# Designing a minibinder against an HK97 gp10 family phage protein

One target tryptophan meets four binder side chains at once, three from a helix and one from a strand. It belongs to an HK97 gp10 family phage protein from Alphaproteobacteria, possibly shown here as just one domain. Every structure and binding effect below is an estimate from a prediction model, with nothing measured.

Target sequence: MVQGLKEFNRRWTQIPKLVRQAAIETLEMNAEELVAAMRAVLPLDEIEIAWTWGTPPKGAMTLGKVGTSDRGLLITVYARADDFNPAWFEFGTGPRFTRAGRYTGQIPASPFFWPTYRAKKRRLKSRMTRNITKAIRNA

Starting binder, 92 residues: DEAEDEALWNELWALWDASADRQEEENRRAGEEAAREAARERAGGELAYRVSGLQSEALITLLEYMYYKAKGDTEKAERLKKLLKKLLEMMR

Modelled complex:
């Protein structure tokens, strides 16, 4: 048996379609549940919460990924806005100043993203483990 | 056997949680930097949680291991388990 990057990609495609589909569908279900929960507690309507396969939309910070994969299990859940950074509302800011030293304000934290993930993560992980294990048994 | 499978899932999920914690801190740090830069001009931004390529590879490898073990291909299953252990170590 030969192992390598091309062989690794062939490995994923050799798993029965039903097992692959269960993994994909469960990840999508988890992303949808997480997005819905975050949307329910948003502090501002201008914040967009969504998910996507692979790289997030333009404006997202994506730092060096290891390897190349066509397996489709790379999910991103994100919050974005056009005119401000949602992290400012998530974590709050300290006092902010212009380059000239003028005070421009401070934002108290109103978290909506990470506490929601923490509240949901046990359920999401349990669903993954359960659904995938079931699909393997049935394959 | 089922205890070993549960232990592998638990280790994967523990390292998954550690990755998420690092991403939260990166979001915090990036937001602080963006706040300093935005004081000079308006700028959009984002928060993100991502399943990394390493997390995805580890999950897929665990799936492959469990599948081939269930089908009785012990040689392939053991090779995949060795690969999985390496991937989990890289996640630390």
């Amino acid at each position: 048996m030969v192992q390598g990057l091309k062989e690794f990609n062939r490995r994923w495609t050799q798993i029965p379609k039903l097992v692959r589909q269960a993994a994909i569908e469960t990840l999508e279900m988890n992303a949808e549940e997480l997005v819905a929960a975050m949307r329910a507690v948003l502090p501002l309507d201008e914040i967009e919460i969504a998910w996507t396969w692979g790289t997030p939309p333009k404006g997202a910070m994506t730092l060096g990924k290891v390897g190349t994969s066509d397996r489709g299990l790379l999910i991103t859940v994100y919050a974005r806005a056009d005119d401000f950074n949602p992290a400012w509302f998530e974590f709050g800011t300290g006092p902010r100043f212009t380059r000239a030293g003028r005070y421009t304000g401070q934002i108290p934290a109103s978290p909506f993203f990470w506490p929601t993930y923490r509240a949901k993560k046990r359920r999401l992980k349990s669903r993954m483990t359960r659904n995938i294990t079931k699909a393997i048994r049935n394959a | 056997d089922e205890a070993e499978d549960e232990a592998l899932w638990n280790e994967l999920w523990a390292l998954w949680d550690a990755s998420a914690d690092r991403q939260e801190e990166e979001n915090r740090r990036a937001g602080e930097e963006a706040a300093r830069e935005a004081a000079r001009e308006r700028a959009g931004g984002e928060l993100a949680y991502r399943v990394s390529g390493l997390q995805s590879e580890a999950l897929i490898t665990l799936l492959e291991y469990m599948y081939y073990k269930a089908k009785g291909d012990t040689e392939k299953a053991e090779r995949l388990k060795k690969l999985l252990k390496k991937l989990l170590e890289m996640m630390r």

That tryptophan is the target's W114. The binder's first helix runs across it, a short binder strand pairs with the target's strand around V77 and A79, and the second helix lies against the target's F8, W12 and I132. Each trial substitutes binder residues in the best design so far, called the parent.

## Trial 1: R42K and E64K

Loop residue R42 grazes the target's D83, while E64, in helix 2, salt-bridges to target R11 and rests against I15. Predicted binding is about unchanged, so the parent stays. K42 still grazes D83, and K64 finds no stable partner. Losing the salt bridge carries no evident cost in this pair.

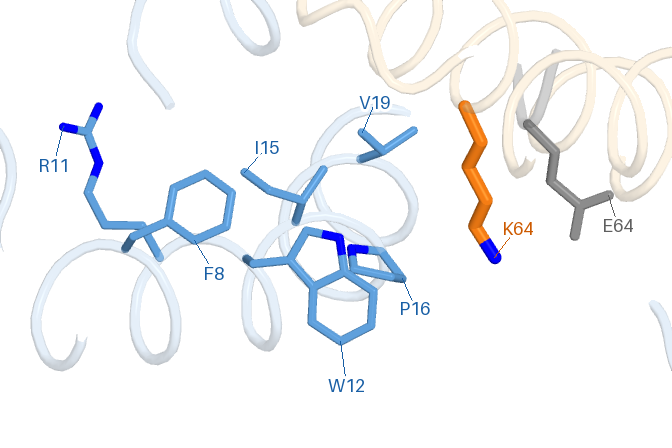
E64K near target R11 and I15, with the old side chain gray, the new one orange and target residues blue. Only one of the repeated predictions is pictured each time, with dashes for its possible hydrogen bonds; some don't hold up in repeat predictions, and the text doesn't count them.

## Trial 2: E57M

E57, in helix 2, lies against the target's F8 and pairs with its R71. The substitution leaves predicted binding essentially unchanged and is not kept. Methionine retains the F8 contact without the salt bridge, perhaps trading charge attraction for comparable hydrophobic packing.

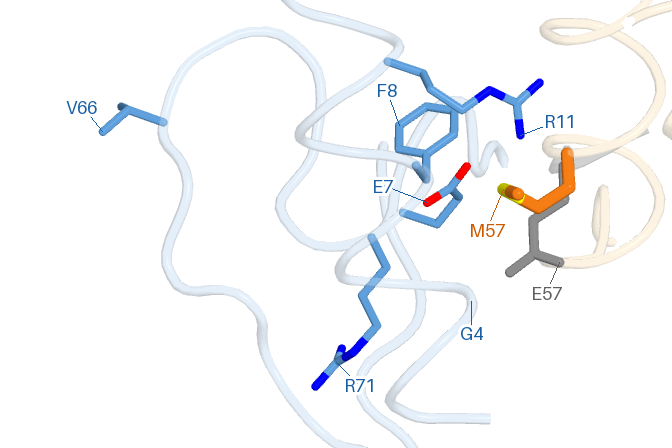
E57M near target F8 and R71.

## Trial 3: D17A

From helix 1, D17 forms salt bridges with two target lysines, K121 and K125. Alanine here is expected to hurt, and the parent stands. It only brushes target Y117 and K121, and the binder's W13 loses its hydrogen bond to target T129. The paired lysines probably need an acidic partner.

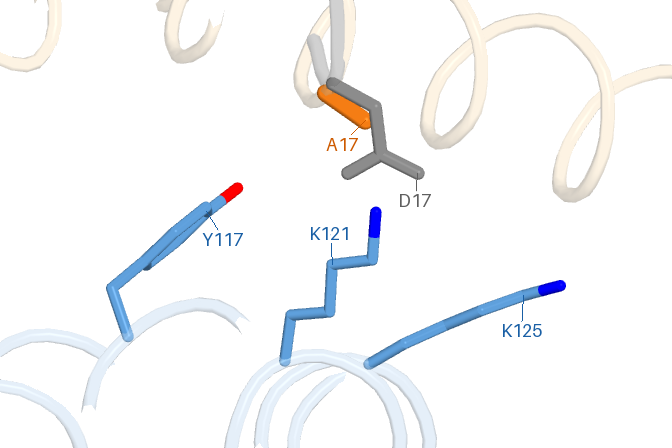
D17A with target Y117, K121 and K125.

## Trial 4: E24M and G53F

E24, in helix 1, contacts target F91 and W114 and salt-bridges to R118. G53, in helix 2, has only a glancing contact with target L74. Predicted binding is roughly unchanged, and neither substitution is kept. M24 holds both aromatic contacts but loses the bridge, while F53 reaches target L27 and L73. With the binder's S56 and L59 also losing contacts, gains and losses may cancel.

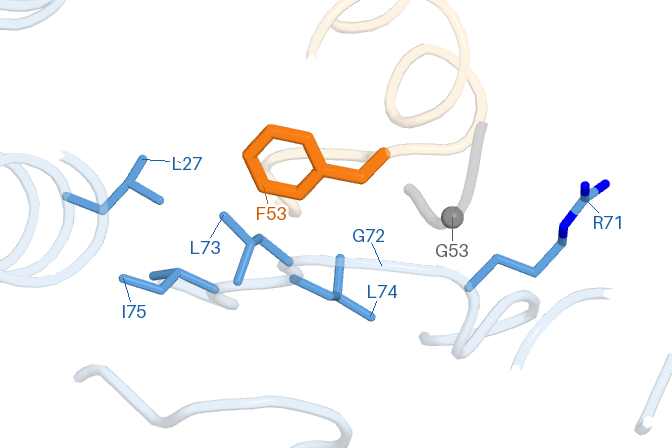
G53F near target L27, L73 and L74.

## Trial 5: N27Q, R40M and T61D

N27, in helix 1, touches target F91 and hydrogen-bonds to W114. Loop residue R40 sits by the like-charged target R99, and T61, in helix 2, skims target R11. The trio is predicted to diminish binding and is dropped.

Locally it looks reasonable: Q27 keeps its contacts, M40 removes the repulsion, and D61 pairs with R11. But the binder shifts, breaking the D17 bridge to target K125 and the V51 backbone bond to target I75. Those losses may outweigh the local gains.

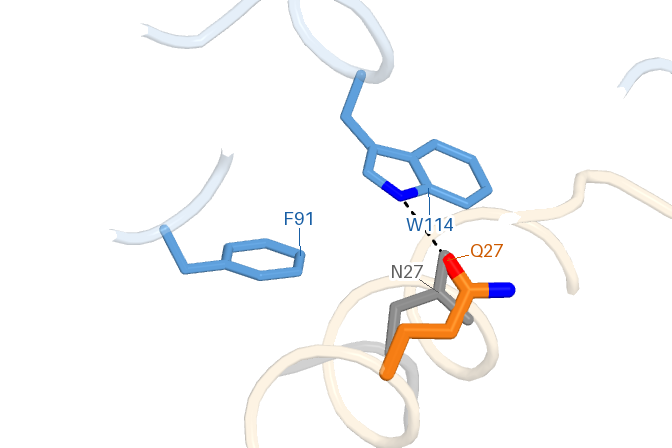
N27Q against target F91 and W114.

## Trial 6: L63I and M66E

Both positions are in helix 2, with L63 against the target's I132 and M66 against its T133 and I136. Predicted binding is improved, making this the new parent. I63 now touches target W12 as well as I132, E66 hardly engages, and the binder's L59, I60 and Y67 pick up contacts. The helix may be seated better, though neither substitution can be credited alone.

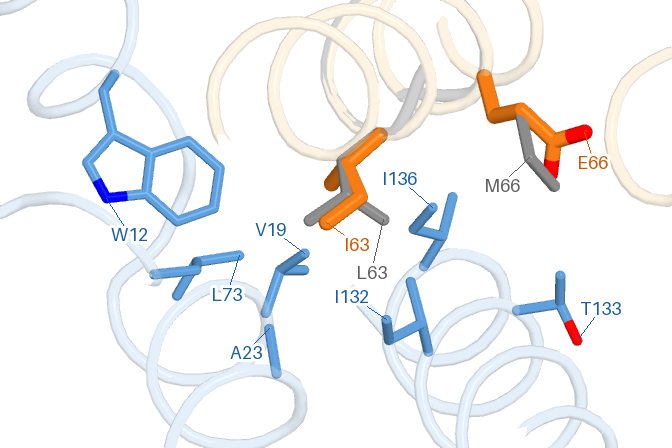
L63I and M66E near target W12, I132, T133 and I136.

## Trial 7: L47W, V51Y and L80D

Strand residue L47 nestles among target P86, A87, E90 and F113, with its backbone bonded to A79. V51, just past the strand, bonds to the backbone of target I75, and L80, in helix 3, touches target R11. Predicted binding is sharply reduced, so all three are discarded.

D80 gains a salt bridge with R11, but positions 47 and 51 lose their backbone bonds, as do binder residues 43 to 45 with target D82 and F84. The larger rings plausibly pry the paired strands apart.

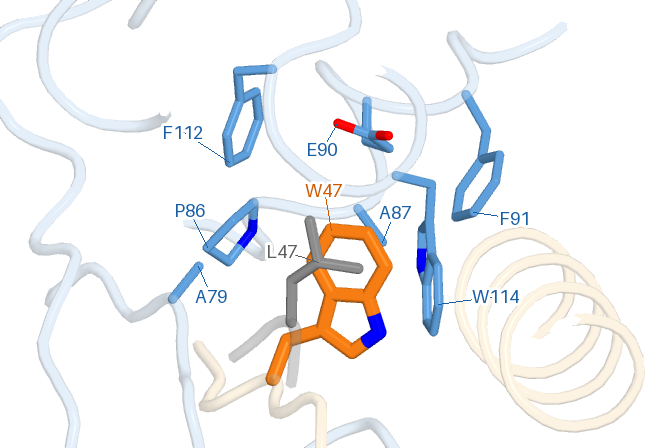
L47W near target P86, A87, E90 and F91.

## Trial 8: E64K

In the current parent, E64 contacts target R11, W12 and I15, with a salt bridge to R11 and a hydrogen bond to the W12 backbone. Reversing its charge is expected to hurt, and glutamate stays. K64 touches I15 and bonds to the R11 backbone, but the bridge disappears, along with the R11 contacts of binder T61 and L80. This larger network may explain why a substitution tolerated alongside R42K in trial 1 is costly here.

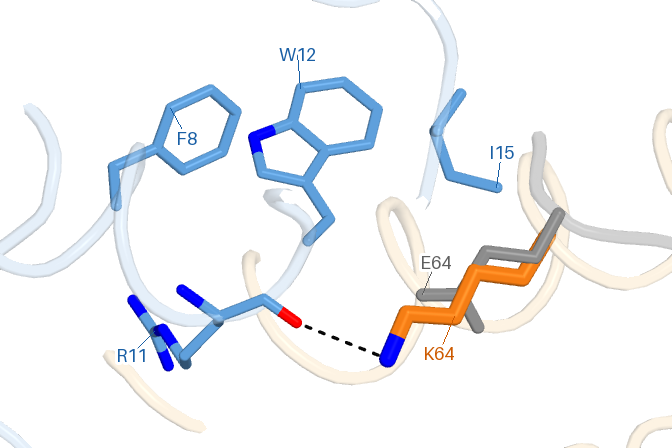
E64K with target R11, W12 and I15.

## Trial 9: L59V and I63F

In helix 2, L59 leans on the target's L73, and I63 on its W12 and I132. Together the substitutions are predicted to diminish binding and are not adopted. F63 adds target I15, but V59 loses contact and the binder's G45 gives up its backbone bond to target A81. Valine may be too short, or phenylalanine bulky enough to disturb the fit.

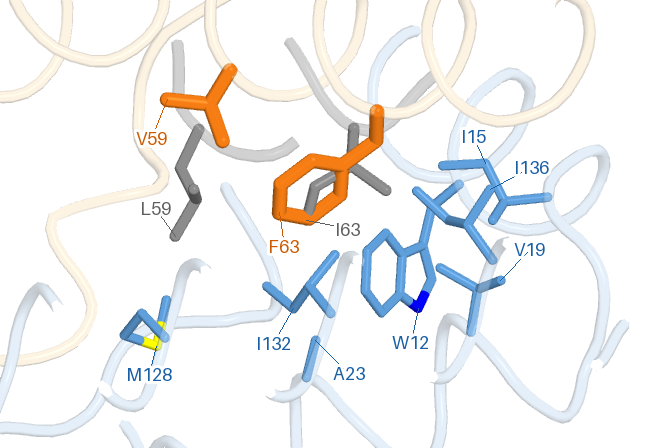
I63F and L59V near target W12, I15, M128 and I132.

## Trial 10: E41R and Y67T

Loop residue E41 lightly touches target D83, and Y67, in helix 2, covers target I15 and P16. Predicted binding is reduced, leaving the parent in place. R41 finds no lasting partner, T67 keeps only P16, and binder S56, E57 and L59 lose packing. The tyrosine ring may help steady the whole helix, though its effect is not isolated.

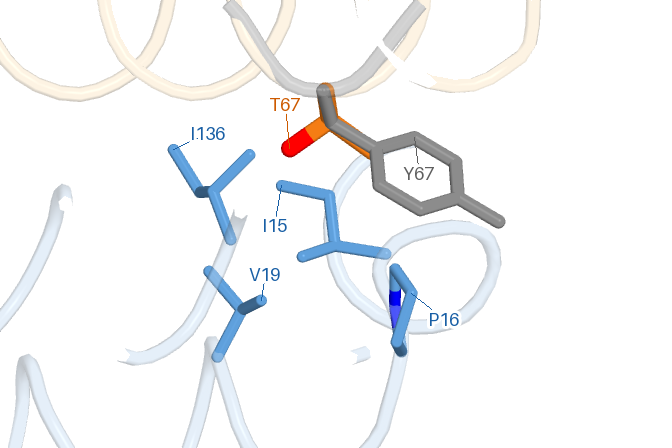
Y67T near target I15 and P16.

## Trial 11: W13G and V51L

W13, in helix 1, lies on target K125 and M128 and hydrogen-bonds to T129. V51 both packs against and bonds to target I75. This pair is expected to hurt and is set aside. L51 preserves both I75 interactions, whereas G13 retains almost nothing. W13G is the likelier cause, since it removes a broad surface and puts flexible glycine in a helix.

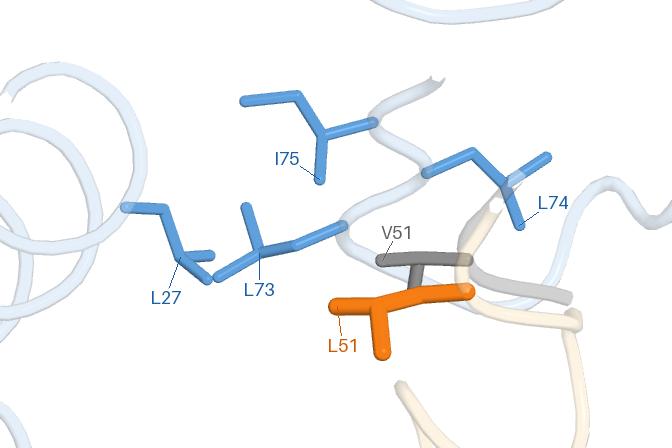
V51L near target L73, L74 and I75.

## Trial 12: Q23M, E57M and I60M

Q23, in helix 1, touches target W114. In helix 2, E57 now contacts only target F8, while I60 meets F8, W12, G72 and L73. The three methionines are predicted to boost binding and are carried forward.

M23 stays on W114, M57 on F8, and M60 on W12 and L73. The binder's L83 and L87, in helix 3, now reach F8 too. Flexible nonpolar chains may let a hydrophobic cluster close around that ring. E57M alone was neutral in an earlier parent, so the credit stays with the group.

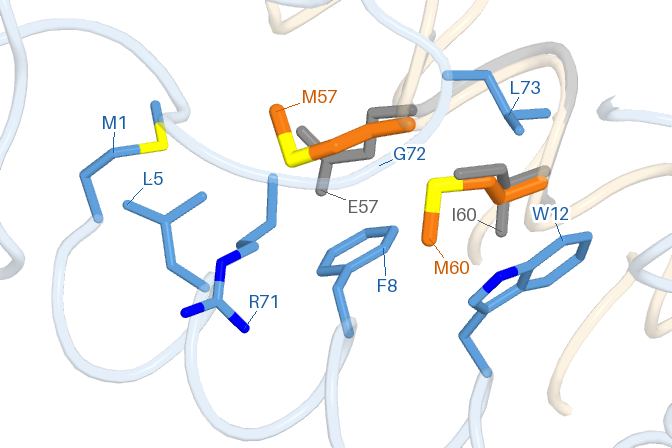
I60M and E57M near target F8, W12 and L73.

## Trial 13: M57I

M57 rests on the target's F8. With isoleucine, predicted binding is reduced, so methionine remains. I57 still touches F8, but the binder's L87 no longer does. Unlike glutamate and methionine, isoleucine branches next to the backbone, which may fit this spot poorly.

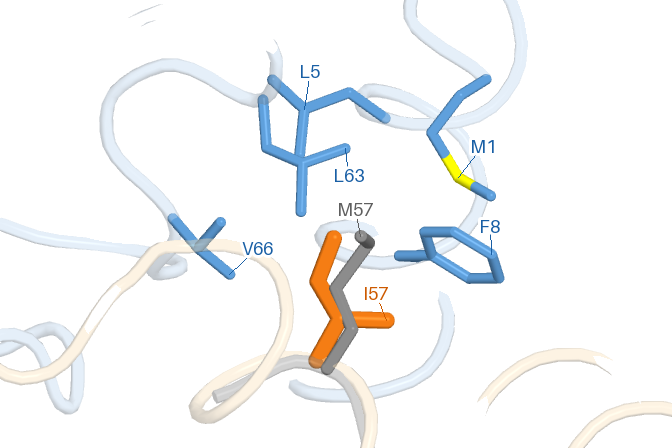
M57I near target M1, L5 and F8.

## Trial 14: E24D

E24 spans target F91 and W114 and pairs with R118. Shortening it is expected to hurt, and the parent is retained. D24 keeps the salt bridge and W114 but loses F91. Methionine kept both rings without the bridge in the neutral pair of trial 4, suggesting that reach may matter more than charge here.

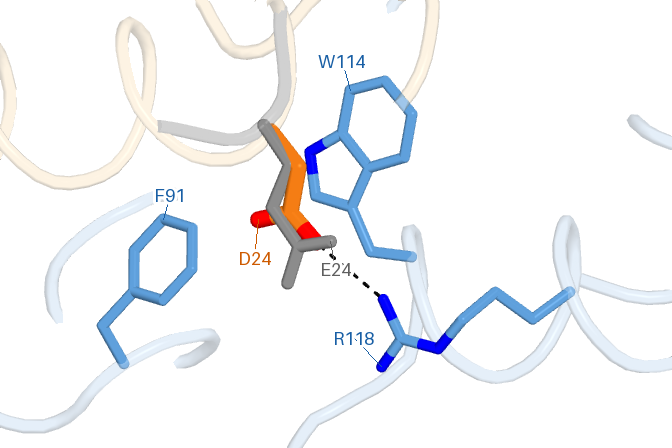
E24D with target F91, W114 and R118.

## Trial 15: A48F and L87K

Strand residue A48 skims target T76 through Y78, F113 and W114, while L87, in helix 3, touches target F8. The pair is predicted to diminish binding and goes no further. F48 packs against Y78, but K87 leaves F8, and the binder's L47 and Y49 each lose a contact. Either crowding along the strand or charge in the F8 cluster could be responsible.

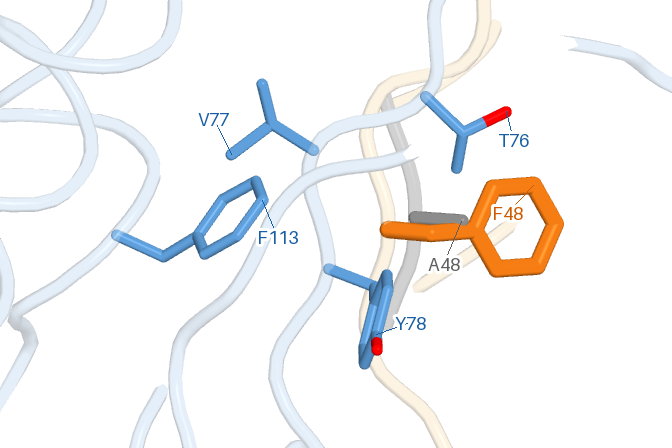
A48F near target T76, V77, Y78 and F113.

## Trial 16: G44Y and V51A

G44 and V51 flank the binder's strand, with backbone bonds to target D82 and I75 respectively. Predicted binding is greatly reduced, and both substitutions are rejected. Neither new residue holds a stable contact, and binder A43 and G45 lose their backbone bonds too. The loop may need glycine's flexibility, while alanine may be too small to pack on I75.

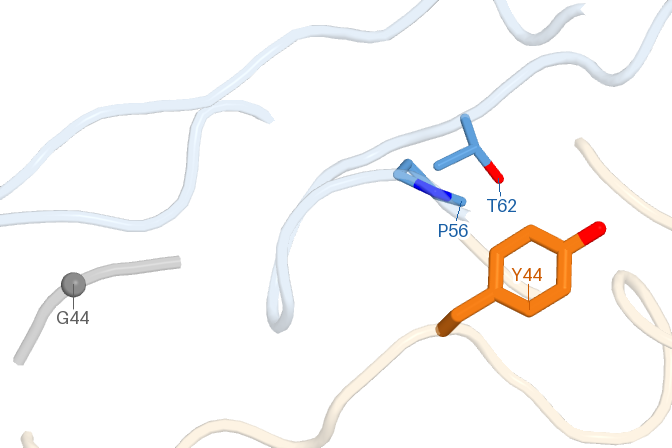
G44Y near target P56 and T62, with the old binder laid onto the new pose.

## Trial 17: E37N

E37, at the end of helix 1, makes no consistent target contact. Asparagine is expected to help, and this design becomes the parent. N37 also stays clear of the target, although the binder's L47 gains target F91. The contacts offer no direct explanation.

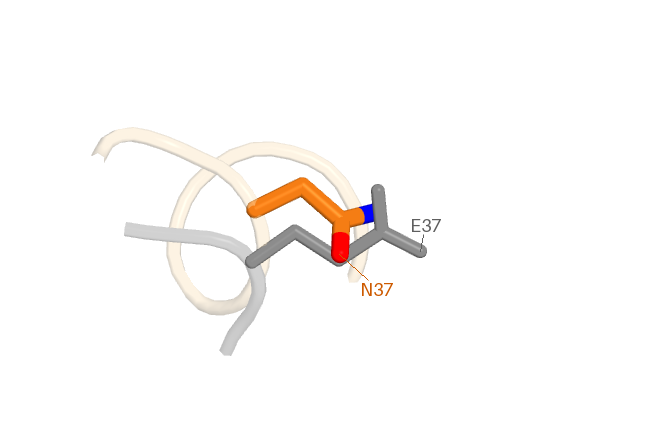
E37N, with no target residue close enough to draw.

## What this target wants from a binder

The best design carries Q23M, E37N, E57M, I60M, L63I and M66E. Its interface is confidently modelled, and its predicted binding is much improved over the start.

Final binder: DEAEDEALWNELWALWDASADRMEEENRRAGEEAARNAARERAGGELAYRVSGLQSMALMTLIEYEYYKAKGDTEKAERLKKLLKKLLEMMR

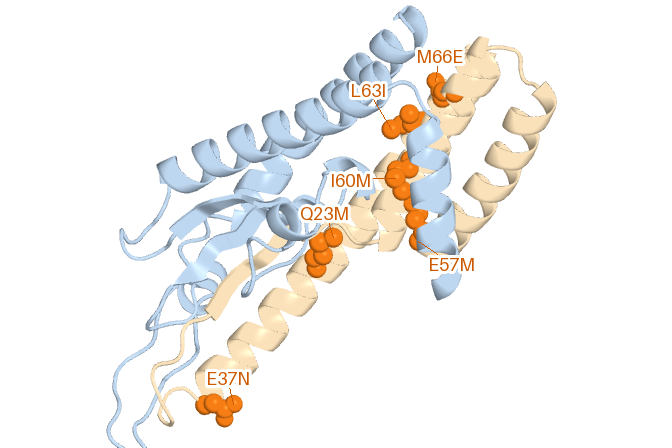
The final complex, with the target pale blue, the binder pale orange and side chains that differ from the start as orange spheres.

Above all, the predictions favor intact backbone pairing from binder G44 through V51. Keep glycine at 44, leucine at 47 and a medium aliphatic residue at 51, since both of the largest setbacks disrupt this stretch.

On helix 1, they favor a large aromatic at 13, an acid at 17 facing target K121 and K125, and enough length at 24 to cover target F91 and W114. On helices 2 and 3, they favor nonpolar packing around target F8, W12 and L73, supplied by M57, L59, M60, I63, L83 and L87, with E64 facing target R11 and Y67 covering target I15 and P16. Many of these preferences come from grouped substitutions and remain tentative.

Avoid bulky additions along the strand, isoleucine at 57, lysine at 64, and new salt bridges that come at the expense of backbone pairing.